# Designing an antibody Fv against an Acetobacter ABM domain-containing protein

The target, an ABM domain-containing protein from Acetobacter: MSEEITVVAFVKAKPGAEQQVADAMKGCVAPTRQEAGNLSYVPQKDQDDPQTFVFVERWVSRQSLNEHMETPHFKAMIASVQDLLDAPVTVHVLKPLAGV

The starting Fv, numbered sequentially along each chain: VH: EVQLQESGPSLVKPSQTLSLTCSVTGDSIENQIWSWIRKFPGNKLEYMGYIYNERLKYYHPSLKSRISITRDTSKNQHYLQLSSVTTEDTATYYCANERGEYWGEGTLVTVSA VL: DIVLTQSPATLSVTPGDSVSLSCRASQSVLEMLHWYQQKSHESPRLLIKYASTRASGIPSRFSGSGSGTDFTLSINSVETEDFGMYFCQQKFLLPQTFGGGTKLEIK

Predicted starting complex, target first:
């Protein structure tokens, strides 16, 4: 409720590594959605930039996101893409602006 | 309560392989991710790597050519091997769960000719 | 690699004083910042996880705050058992890294 957060995570693959990055992100979907604190978890591909992928996520709380980043499936995804990225992952943890 | 204990030689010669065992009681090692951390003289801590299972491991890039972390679920133990050691590998070695909740007592390993 | 800079390097205090220890990250680590205490000849002890959550069994005089790049560990009314080293650790990006530590010592 007031503790709910939206998370947007930007993942930029190296040229030629786009499919490998996409596959790693997809592999994290099912186990993440089984986490009690996950409300939604959707990896997406930028339609204009083939190197750019985005997770759009909703979590019941900041703590549930913190616990997610400790899970084996999250760590597996990060380990599999660590050498395939063109930039560090950028993560935004968001709440609605007041009054909306 | 989960308890961890490191064991292995306290003295290793340069160019040899440092081999340590972490024995875990109070939980199955299959249930957590387990890490190795070392503390150099001068209080510098270095995260060395972790193991969840045979297909999910991580090694610090500076160590990746020399390090191996393995486990034996029947003995409830996990292991650190660090090959081709030099005096710069002298440190206190700790095993811990990845969340940092449980640490072994640490074991000092000295690399000396 | 994310560099964690802890300051001050040493704090000399009298029991009963309140203190704040700083950990500054070279880039954002979100809330994935933990604090450990390590006394002489002991292993590290987790005090604060995720910047502000006390670990199990940690007295309420310990508290943590911050997110992103700037983090603080506070100890209200230092007790004699609190003297020792304090380390921060980030777990957001690999390799995980530790700060250089702050020594809390008796004045």
């Amino acid at each position: 409720m007031s503790e709910e957060i939206t998370v947007v995570a930007f993942v930029k693959a190296k040229p030629g590594a786009e499919q490998q990055v996409a596959d790693a992100m997809k592999g994290c979907v099912a186990p993440t959605r089984q986490e009690a604190g996950n409300l939604s978890y959707v990896p997406q591909k930028d339609q204009d930039d083939p190197q750019t992928f985005v997770f759009v996520e909703r979590w019941v709380s900041r703590q549930s996101l913190n616990e997610h980043m400790e899970t084996p499936h999250f760590k597996a995804m990060i380990a599999s893409v660590q050498d395939l990225l063109d930039a560090p992952v950028t993560v935004h943890v968001l709440k609605p602006l007041a009054g909306v | 309560e989960v308890q961890l204990q490191e064991s292995g030689p306290s003295l290793v010669k340069p160019s040899q392989t440092l081999s340590l065992t972490c024995s875990v009681t109070g939980d199955s090692i299959e249930n957590q991710i387990w890490s190795w951390i070392r503390k150099f003289p001068g209080n510098k801590l270095e995260y060395m790597g972790y193991i969840y299972n045979e297909r999910l491991k991580y090694y610090h890039p500076s160590l990746k050519s020399r390090i191996s972390i393995t486990r034996d679920t029947s003995k409830n133990q996990h292991y650190l091997q660090l090959s081709s050691v030099t005096t710069e590998d002298t440190a206190t070695y700790y095993c811990a769960n990845e969340r940092g909740e449980y640490w072994g007592e640490g074991t000092l390993v000295t690399v000396s000719a | 690699d994310i560099v964690l800079t802890q300051s001050p390097a040493t704090l000399s205090v009298t029991p009963g004083d309140s203190v704040s220890l700083s950990c500054r990250a070279s880039q954002s680590v979100l809330e994935m910042l933990h604090w450990y205490q390590q006394k002489s000849h002991e292993s590290p002890r987790l005090l604060i996880k995720y910047a502000s959550t006390r670990a199990s069994g940690i007295p309420s005089r310990f508290s943590g705050s911050g997110s992103g790049t700037d983090f603080t560990l506070s100890i209200n009314s230092v007790e004699t058992e609190d003297f020792g080293m304090y380390f921060c650790q980030q777990k957001f990006l690999l390799p995980q890294t530790f700060g250089g530590g702050t020594k809390l010592e008796i004045k």

All structures and outcomes here come from computational prediction, and none has been tested experimentally.

## The light-chain loops and their neighbours

Problem 1. Light-chain Lys91 forms a salt bridge with target Glu70, while Thr53 and Pro95 make no lasting contact. What does light-chain Thr53Glu+Lys91Arg+Pro95Asn do?

Solution. The design ranks better and becomes the template for further changes. Arg91 keeps the bridge, Glu53 grazes target Gln63, and Asn95 stays uninvolved. Light-chain Leu93 now meets target Phe74 and Ile78, perhaps because removing proline lets the loop settle, though some heavy-chain contacts disappear.

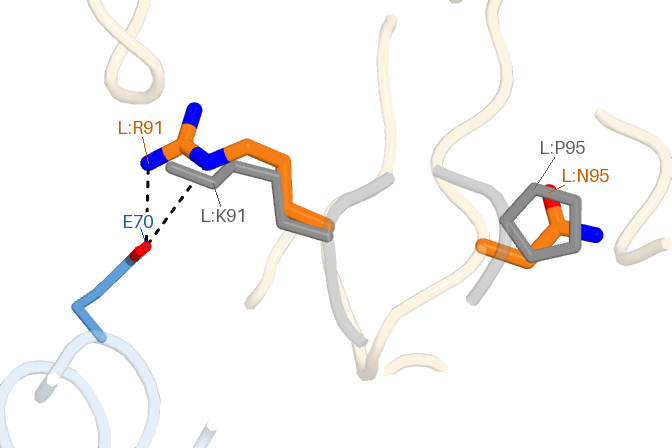
Light-chain Lys91Arg+Pro95Asn with target Glu70; old side chains are gray, new ones orange and target residues blue. Here and below, any dashes link polar atoms that lie close in one sampled model; only those that persist from model to model count as bonds in the text.

Problem 2. Heavy-chain Tyr52 rests on target Pro72, light-chain Leu30 on target Met69 and Val91, and light-chain Tyr50 hydrogen-bonds to target Glu70. What follows from heavy-chain Tyr52Phe with light-chain Leu30Arg+Tyr50Ser?

Solution. Computed binding goes down sharply. Phe52 shifts to target Lys75, Ala76 and Ala79, and Ser50 loses contact. Arg30 hydrogen-bonds to target Asn66 but approaches target Arg62, so repulsion probably compounds the lost packing.

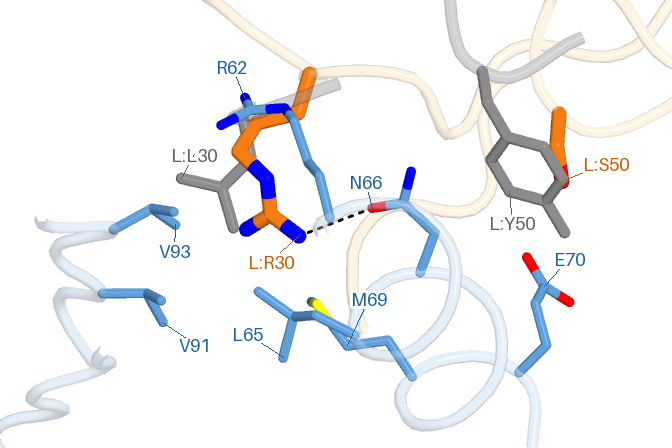
Light-chain Leu30Arg+Tyr50Ser with target Arg62, Asn66, Met69, Glu70 and Val91.

Problem 3. How does light-chain Leu30Gly fare, removing the side chain that covers target Met69 and Val91?

Solution. It comes out behind in the prediction. Gly30 only brushes target Arg62, suggesting that the hydrophobic patch needs a side chain to bury it.

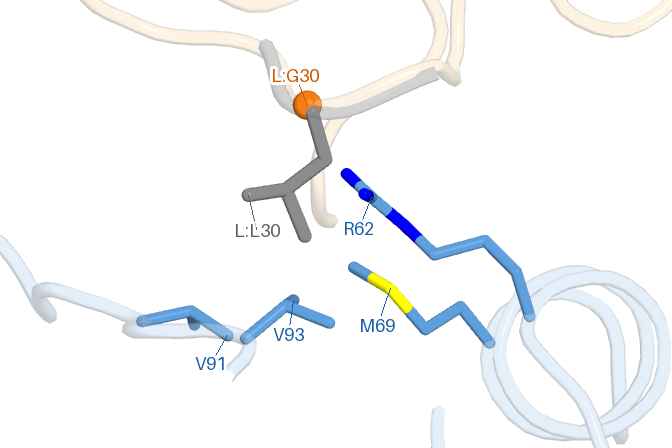
Light-chain Leu30Gly with target Arg62, Met69, Val91 and Val93.

Problem 4. Light-chain Glu31 lies along target Arg62, pairs with its charge and hydrogen-bonds to target Asn66. Heavy-chain Tyr52 meets target Pro72, and light-chain Arg91 bridges to target Glu70. What about heavy-chain Tyr52Phe with light-chain Glu31Asp+Arg91Lys?

Solution. These conservative changes are expected to reduce affinity. The polar bonds and Pro72 contact survive, but Asp31 no longer lies along Arg62, and light-chain Met32 leaves Glu70. Looser packing may be responsible.

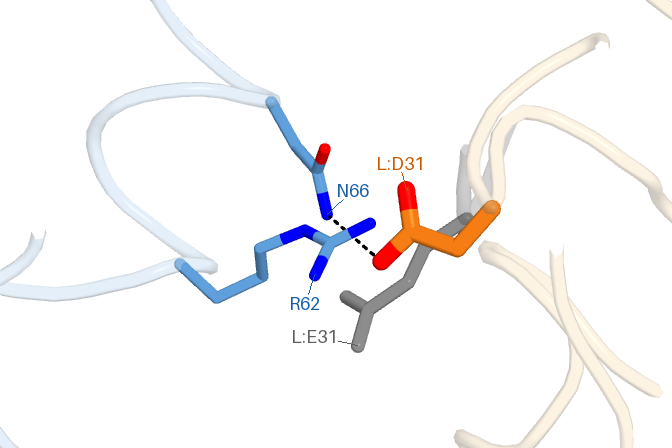
Light-chain Glu31Asp with target Arg62 and Asn66.

Problem 5. Light-chain Leu94 touches target Ile78, Ala79 and Gln82. How does Leu94Arg compare?

Solution. It ranks about the same, and the template stays. Arg94 still reaches Ile78 and Gln82, its long aliphatic stem plausibly standing in for leucine.

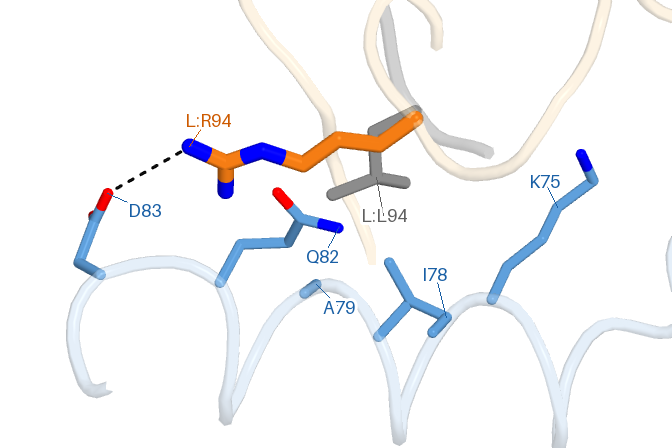
Light-chain Leu94Arg with target Ile78, Ala79 and Gln82.

Problem 6. Heavy-chain Leu56 contacts target Pro72, Lys75 and Ala76. Light-chain Glu31 pairs with target Arg62, and Phe92 covers target Met69 and Val91. What happens with heavy-chain Leu56Tyr and light-chain Glu31Ile+Phe92Tyr?

Solution. The modelled interface deteriorates greatly. Tyr56 keeps only Ala76, and Tyr92 only Met69. Ile31 touches Arg62 but can form neither a salt bridge nor a side-chain hydrogen bond. Any of these losses could contribute.

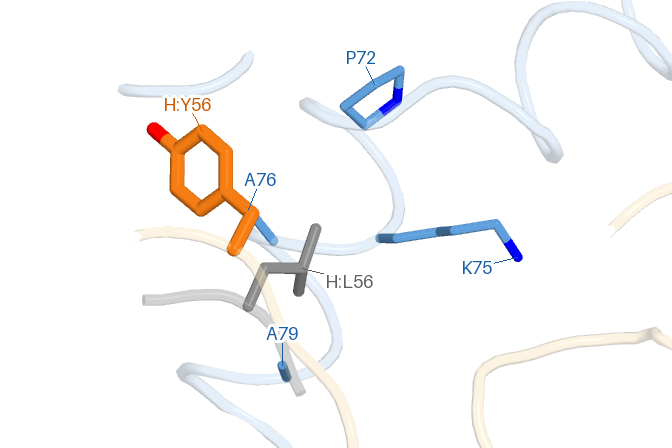
Heavy-chain Leu56Tyr with target Pro72, Lys75 and Ala76.

## The charged centre of the interface

Problem 7. Light-chain Glu31 and Arg91 pair with target Arg62 and Glu70, and Phe92 covers target Met69 and Val91. Where does light-chain Glu31Val+Arg91Asp+Phe92Glu lead?

Solution. It ranks far worse, and the Fv cannot be placed reliably. There are no contacts to read, but removing both charge pairs and putting an acid at a hydrophobic patch are likely causes.

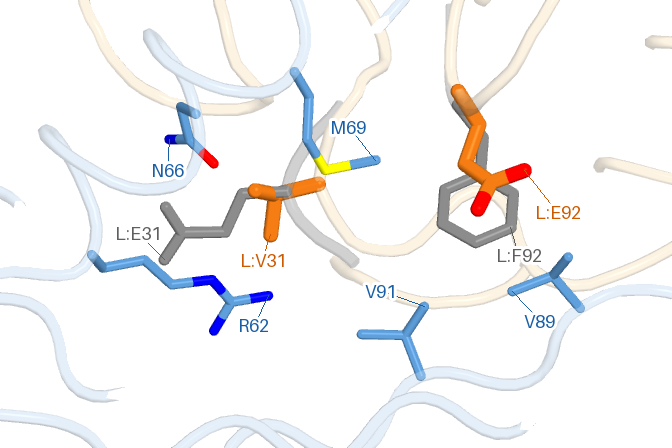
Light-chain Glu31Val+Phe92Glu with target Arg62, Asn66, Met69 and Val91.

Problem 8. Heavy-chain Glu98 bridges to target Lys75 but sits near target Glu70. Light-chain Met32 and Tyr50 both contact target Asn66 and Glu70. How does heavy-chain Glu98Trp with light-chain Met32Trp+Tyr50Met do?

Solution. Predicted binding drops steeply, leaving no trustworthy complex. The tryptophans may crowd the centre, while the new side chains cannot reproduce the salt bridge or tyrosine's hydrogen bond.

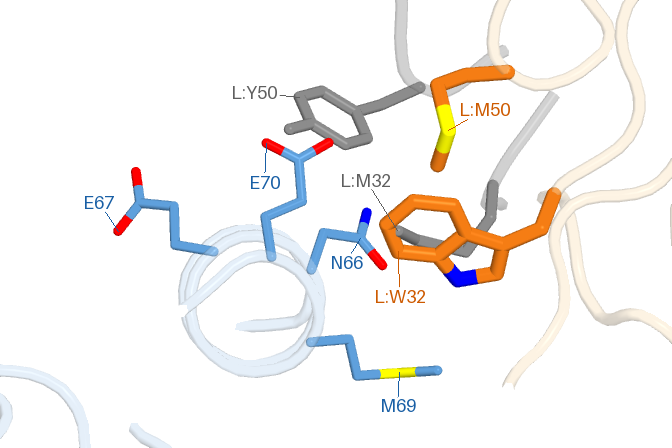
Light-chain Met32Trp+Tyr50Met with target Asn66, Glu67, Met69 and Glu70.

Problem 9. Heavy-chain Ile33 leans on target Lys75, while light-chain Glu31 and Arg91 pair with target Arg62 and Glu70. What comes of heavy-chain Ile33Thr with light-chain Glu31Tyr+Arg91Glu?

Solution. This design falls far behind in the prediction. Thr33 hardly reaches Lys75, Tyr31 meets Arg62 without a bridge, and Glu91 faces Glu70. Turning attraction into repulsion probably adds to the cost.

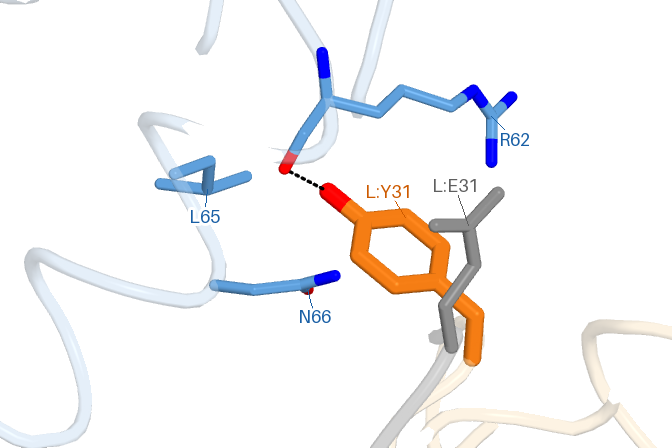
Light-chain Glu31Tyr with target Arg62, Leu65 and Asn66.

## CDR-H2, CDR-H3 and CDR-L3 along the target helices

Problem 10. Heavy-chain Tyr52 rests on target Pro72. What is the effect of Tyr52Thr?

Solution. Computed binding is essentially unchanged, so the template stands. Thr52 skims target Lys75 and Ala76. Heavy-chain Ile33 picks up Pro72 and heavy-chain Tyr50 hydrogen-bonds to the Lys75 backbone, which may compensate for the missing ring.

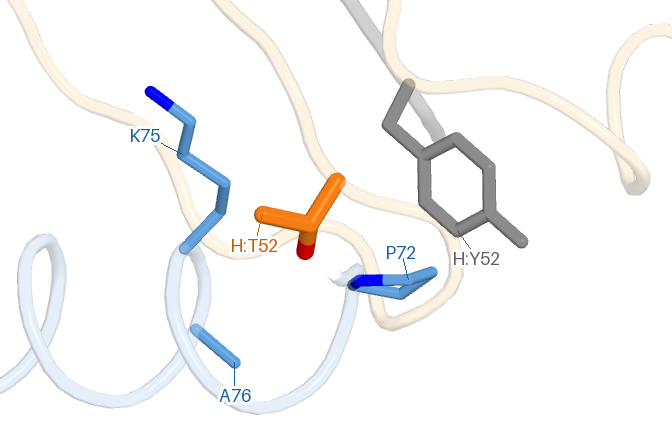
Heavy-chain Tyr52Thr with target Pro72, Lys75 and Ala76.

Problem 11. Heavy-chain Tyr52 meets target Pro72, light-chain Glu53 grazes target Gln63, and light-chain Leu94 contacts target Ile78, Ala79 and Gln82. What about heavy-chain Tyr52Gln with light-chain Glu53Lys+Leu94Ala?

Solution. The ranking hardly moves, and nothing is carried forward. Gln52 keeps Pro72, while Lys53 and Ala94 touch the target only lightly. These positions seem tolerant, although a new bridge from heavy-chain Lys64 to target Asp83 could mask losses.

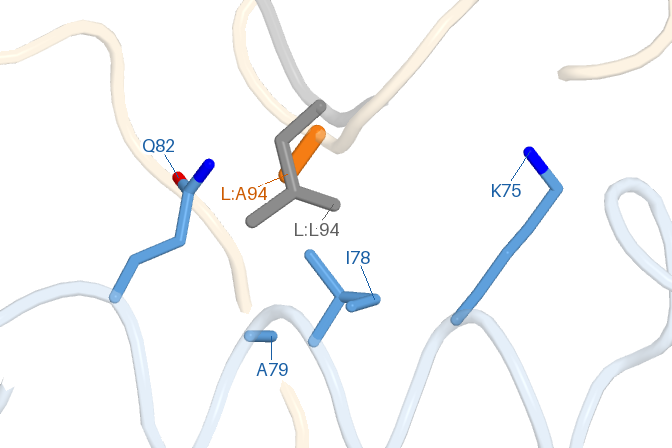
Light-chain Leu94Ala with target Ile78, Ala79 and Gln82.

Problem 12. Heavy-chain Tyr52 touches target Pro72, heavy-chain Arg99 bridges to target Glu67, and light-chain Leu93 sits against target Phe74 and Ile78. How does heavy-chain Tyr52Asp+Arg99Lys with light-chain Leu93Gln fare?

Solution. The modelled interface deteriorates. Asp52 scarcely reaches Pro72, and Lys99 and Gln93 disengage. Lysine may lack arginine's reach, and polar glutamine probably suits the hydrophobic patch poorly.

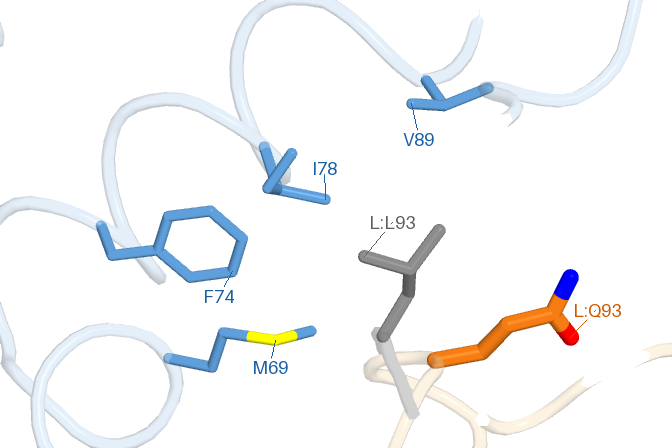
Light-chain Leu93Gln with target Phe74 and Ile78.

Problem 13. Heavy-chain Glu98 and light-chain Glu31 bridge to target Lys75 and Arg62, and light-chain Leu94 touches target Ile78, Ala79 and Gln82. What does heavy-chain Glu98Tyr with light-chain Glu31Asp+Leu94Met do?

Solution. It ranks worse. Asp31 preserves its contacts, Met94 keeps only Ile78, and Tyr98 hydrogen-bonds to Lys75. Losing that salt bridge and nearby packing may outweigh the relief of repulsion with target Glu70.

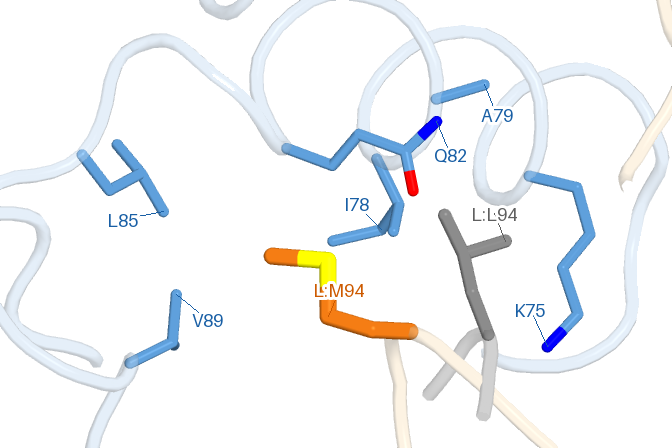
Light-chain Leu94Met with target Ile78, Ala79 and Gln82.

Problem 14. Heavy-chain Arg99 pairs with target Glu67, light-chain Leu30 covers target Met69 and Val91, and light-chain Leu94 meets target Ile78. What follows from heavy-chain Arg99Asn with light-chain Leu30Thr+Leu94Arg?

Solution. Affinity is expected to fall greatly, and the binding arrangement becomes uncertain. Since Leu94Arg alone is neutral, suspicion falls on the other two changes.

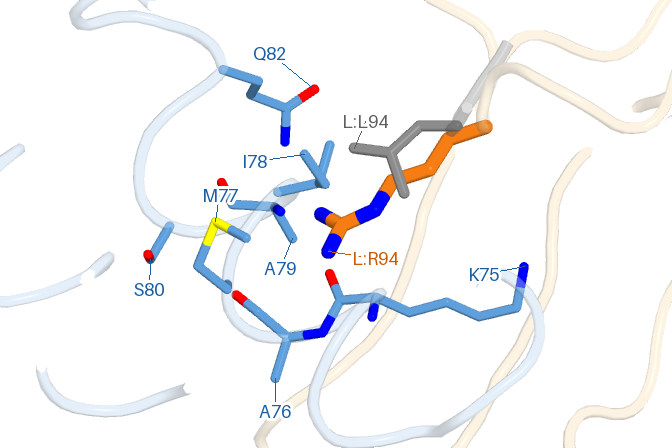
Light-chain Leu94Arg, overlaid on the template's pose, with target Ile78, Ala79 and Gln82.

Problem 15. Light-chain Arg91 bridges to target Glu70. What does Arg91Lys do alone?

Solution. It comes out level in the prediction, and the template keeps arginine. Lys91 makes the same bridge, so either positive side chain seems to serve. Design 1's gain and design 4's loss therefore probably arise from their other changes.

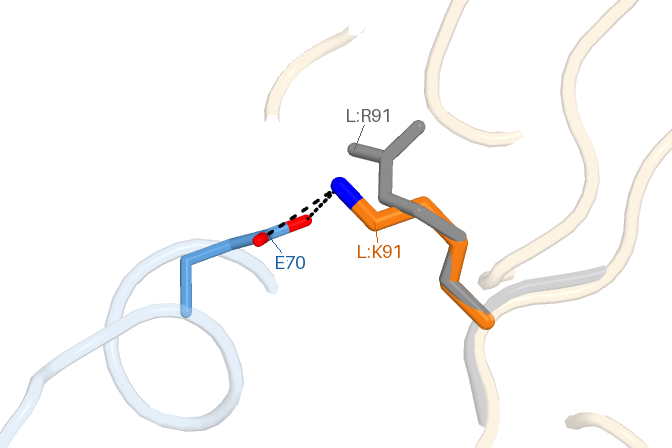
Light-chain Arg91Lys with target Glu70.

Problem 16. Heavy-chain Leu56 lies against target Pro72, Lys75 and Ala76. What happens with Leu56Asn?

Solution. Computed binding goes up, and this design becomes the template. Asn56 keeps Ala76 and hydrogen-bonds to the Pro72 backbone, while heavy-chain Ile33 and Tyr50 regain Pro72 and Lys75, respectively. A compact amide probably satisfies the exposed carbonyl and lets its neighbours close in.

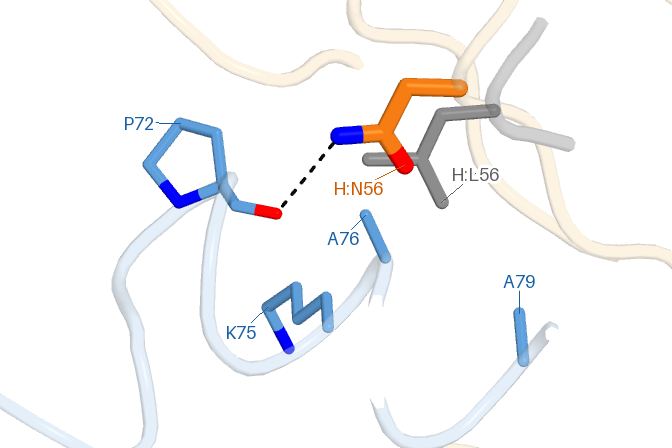
Heavy-chain Leu56Asn with target Pro72, Lys75 and Ala76.

Problem 17. Heavy-chain Asn56 bonds to the backbone of target Pro72, heavy-chain Arg99 pairs with target Glu67, and light-chain Leu30 covers target Met69, Val91 and Val93. How does heavy-chain Asn56Arg+Arg99Phe with light-chain Leu30Ser compare?

Solution. It ranks much worse, without a dependable placement on the target. A hydrogen bond, a salt bridge and hydrophobic packing are presumably disturbed together, so their costs cannot be separated.

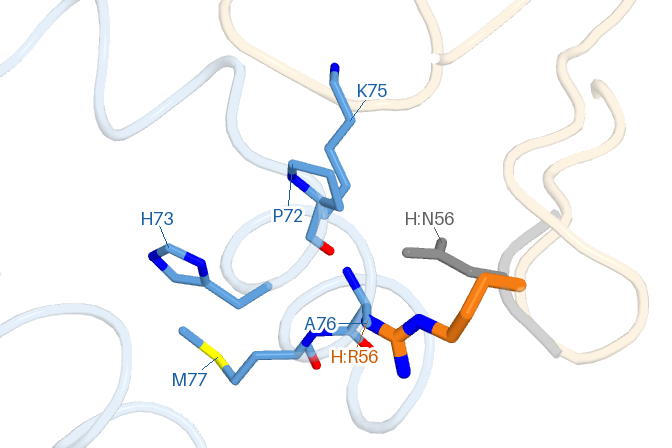
Heavy-chain Asn56Arg, overlaid on the template's pose, with target Pro72, Lys75 and Ala76.

## What this target wants from a binder

Design 16 is the best overall, combining light-chain Thr53Glu+Lys91Arg+Pro95Asn with heavy-chain Leu56Asn. It ranks far better than the start, and its interface is predicted with confidence.

Its sequence: VH: EVQLQESGPSLVKPSQTLSLTCSVTGDSIENQIWSWIRKFPGNKLEYMGYIYNERNKYYHPSLKSRISITRDTSKNQHYLQLSSVTTEDTATYYCANERGEYWGEGTLVTVSA VL: DIVLTQSPATLSVTPGDSVSLSCRASQSVLEMLHWYQQKSHESPRLLIKYASERASGIPSRFSGSGSGTDFTLSINSVETEDFGMYFCQQRFLLNQTFGGGTKLEIK

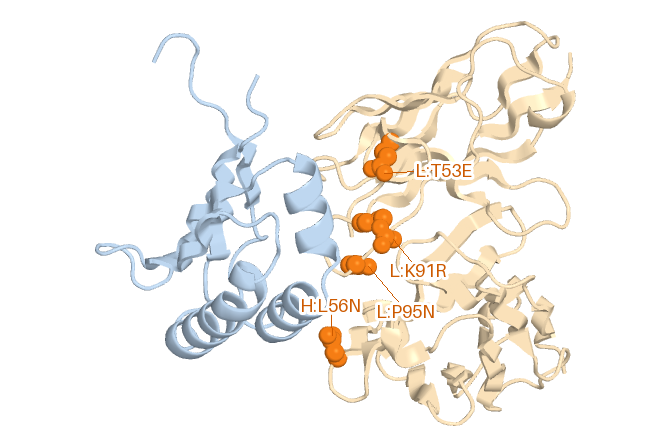
The final complex, with the target pale blue, the Fv pale orange and side chains that differ from the start as orange spheres.

The predictions favor matching the target's charges: light-chain Glu31 for Arg62, light-chain Arg91 or Lys91 for Glu70, heavy-chain Arg99 for Glu67, and heavy-chain Glu98 for Lys75. They also favor hydrophobic light-chain Leu30 and Phe92 over target Met69 and Val91, Leu93 against target Phe74 and Ile78, and Met32 and Tyr50 around target Asn66 and Glu70. Heavy-chain position 56 does well with a small hydrogen-bond donor facing the target's Pro72 backbone.

Support is most direct for light-chain positions 30 and 91 and heavy-chain position 56, each changed alone; the other preferences rest on combined changes. Heavy-chain position 52 and light-chain position 94 appear more forgiving. The predictions argue against acids at light-chain position 91, small or polar residues over the hydrophobic patches, tryptophans in the centre, and giving up the central salt bridges.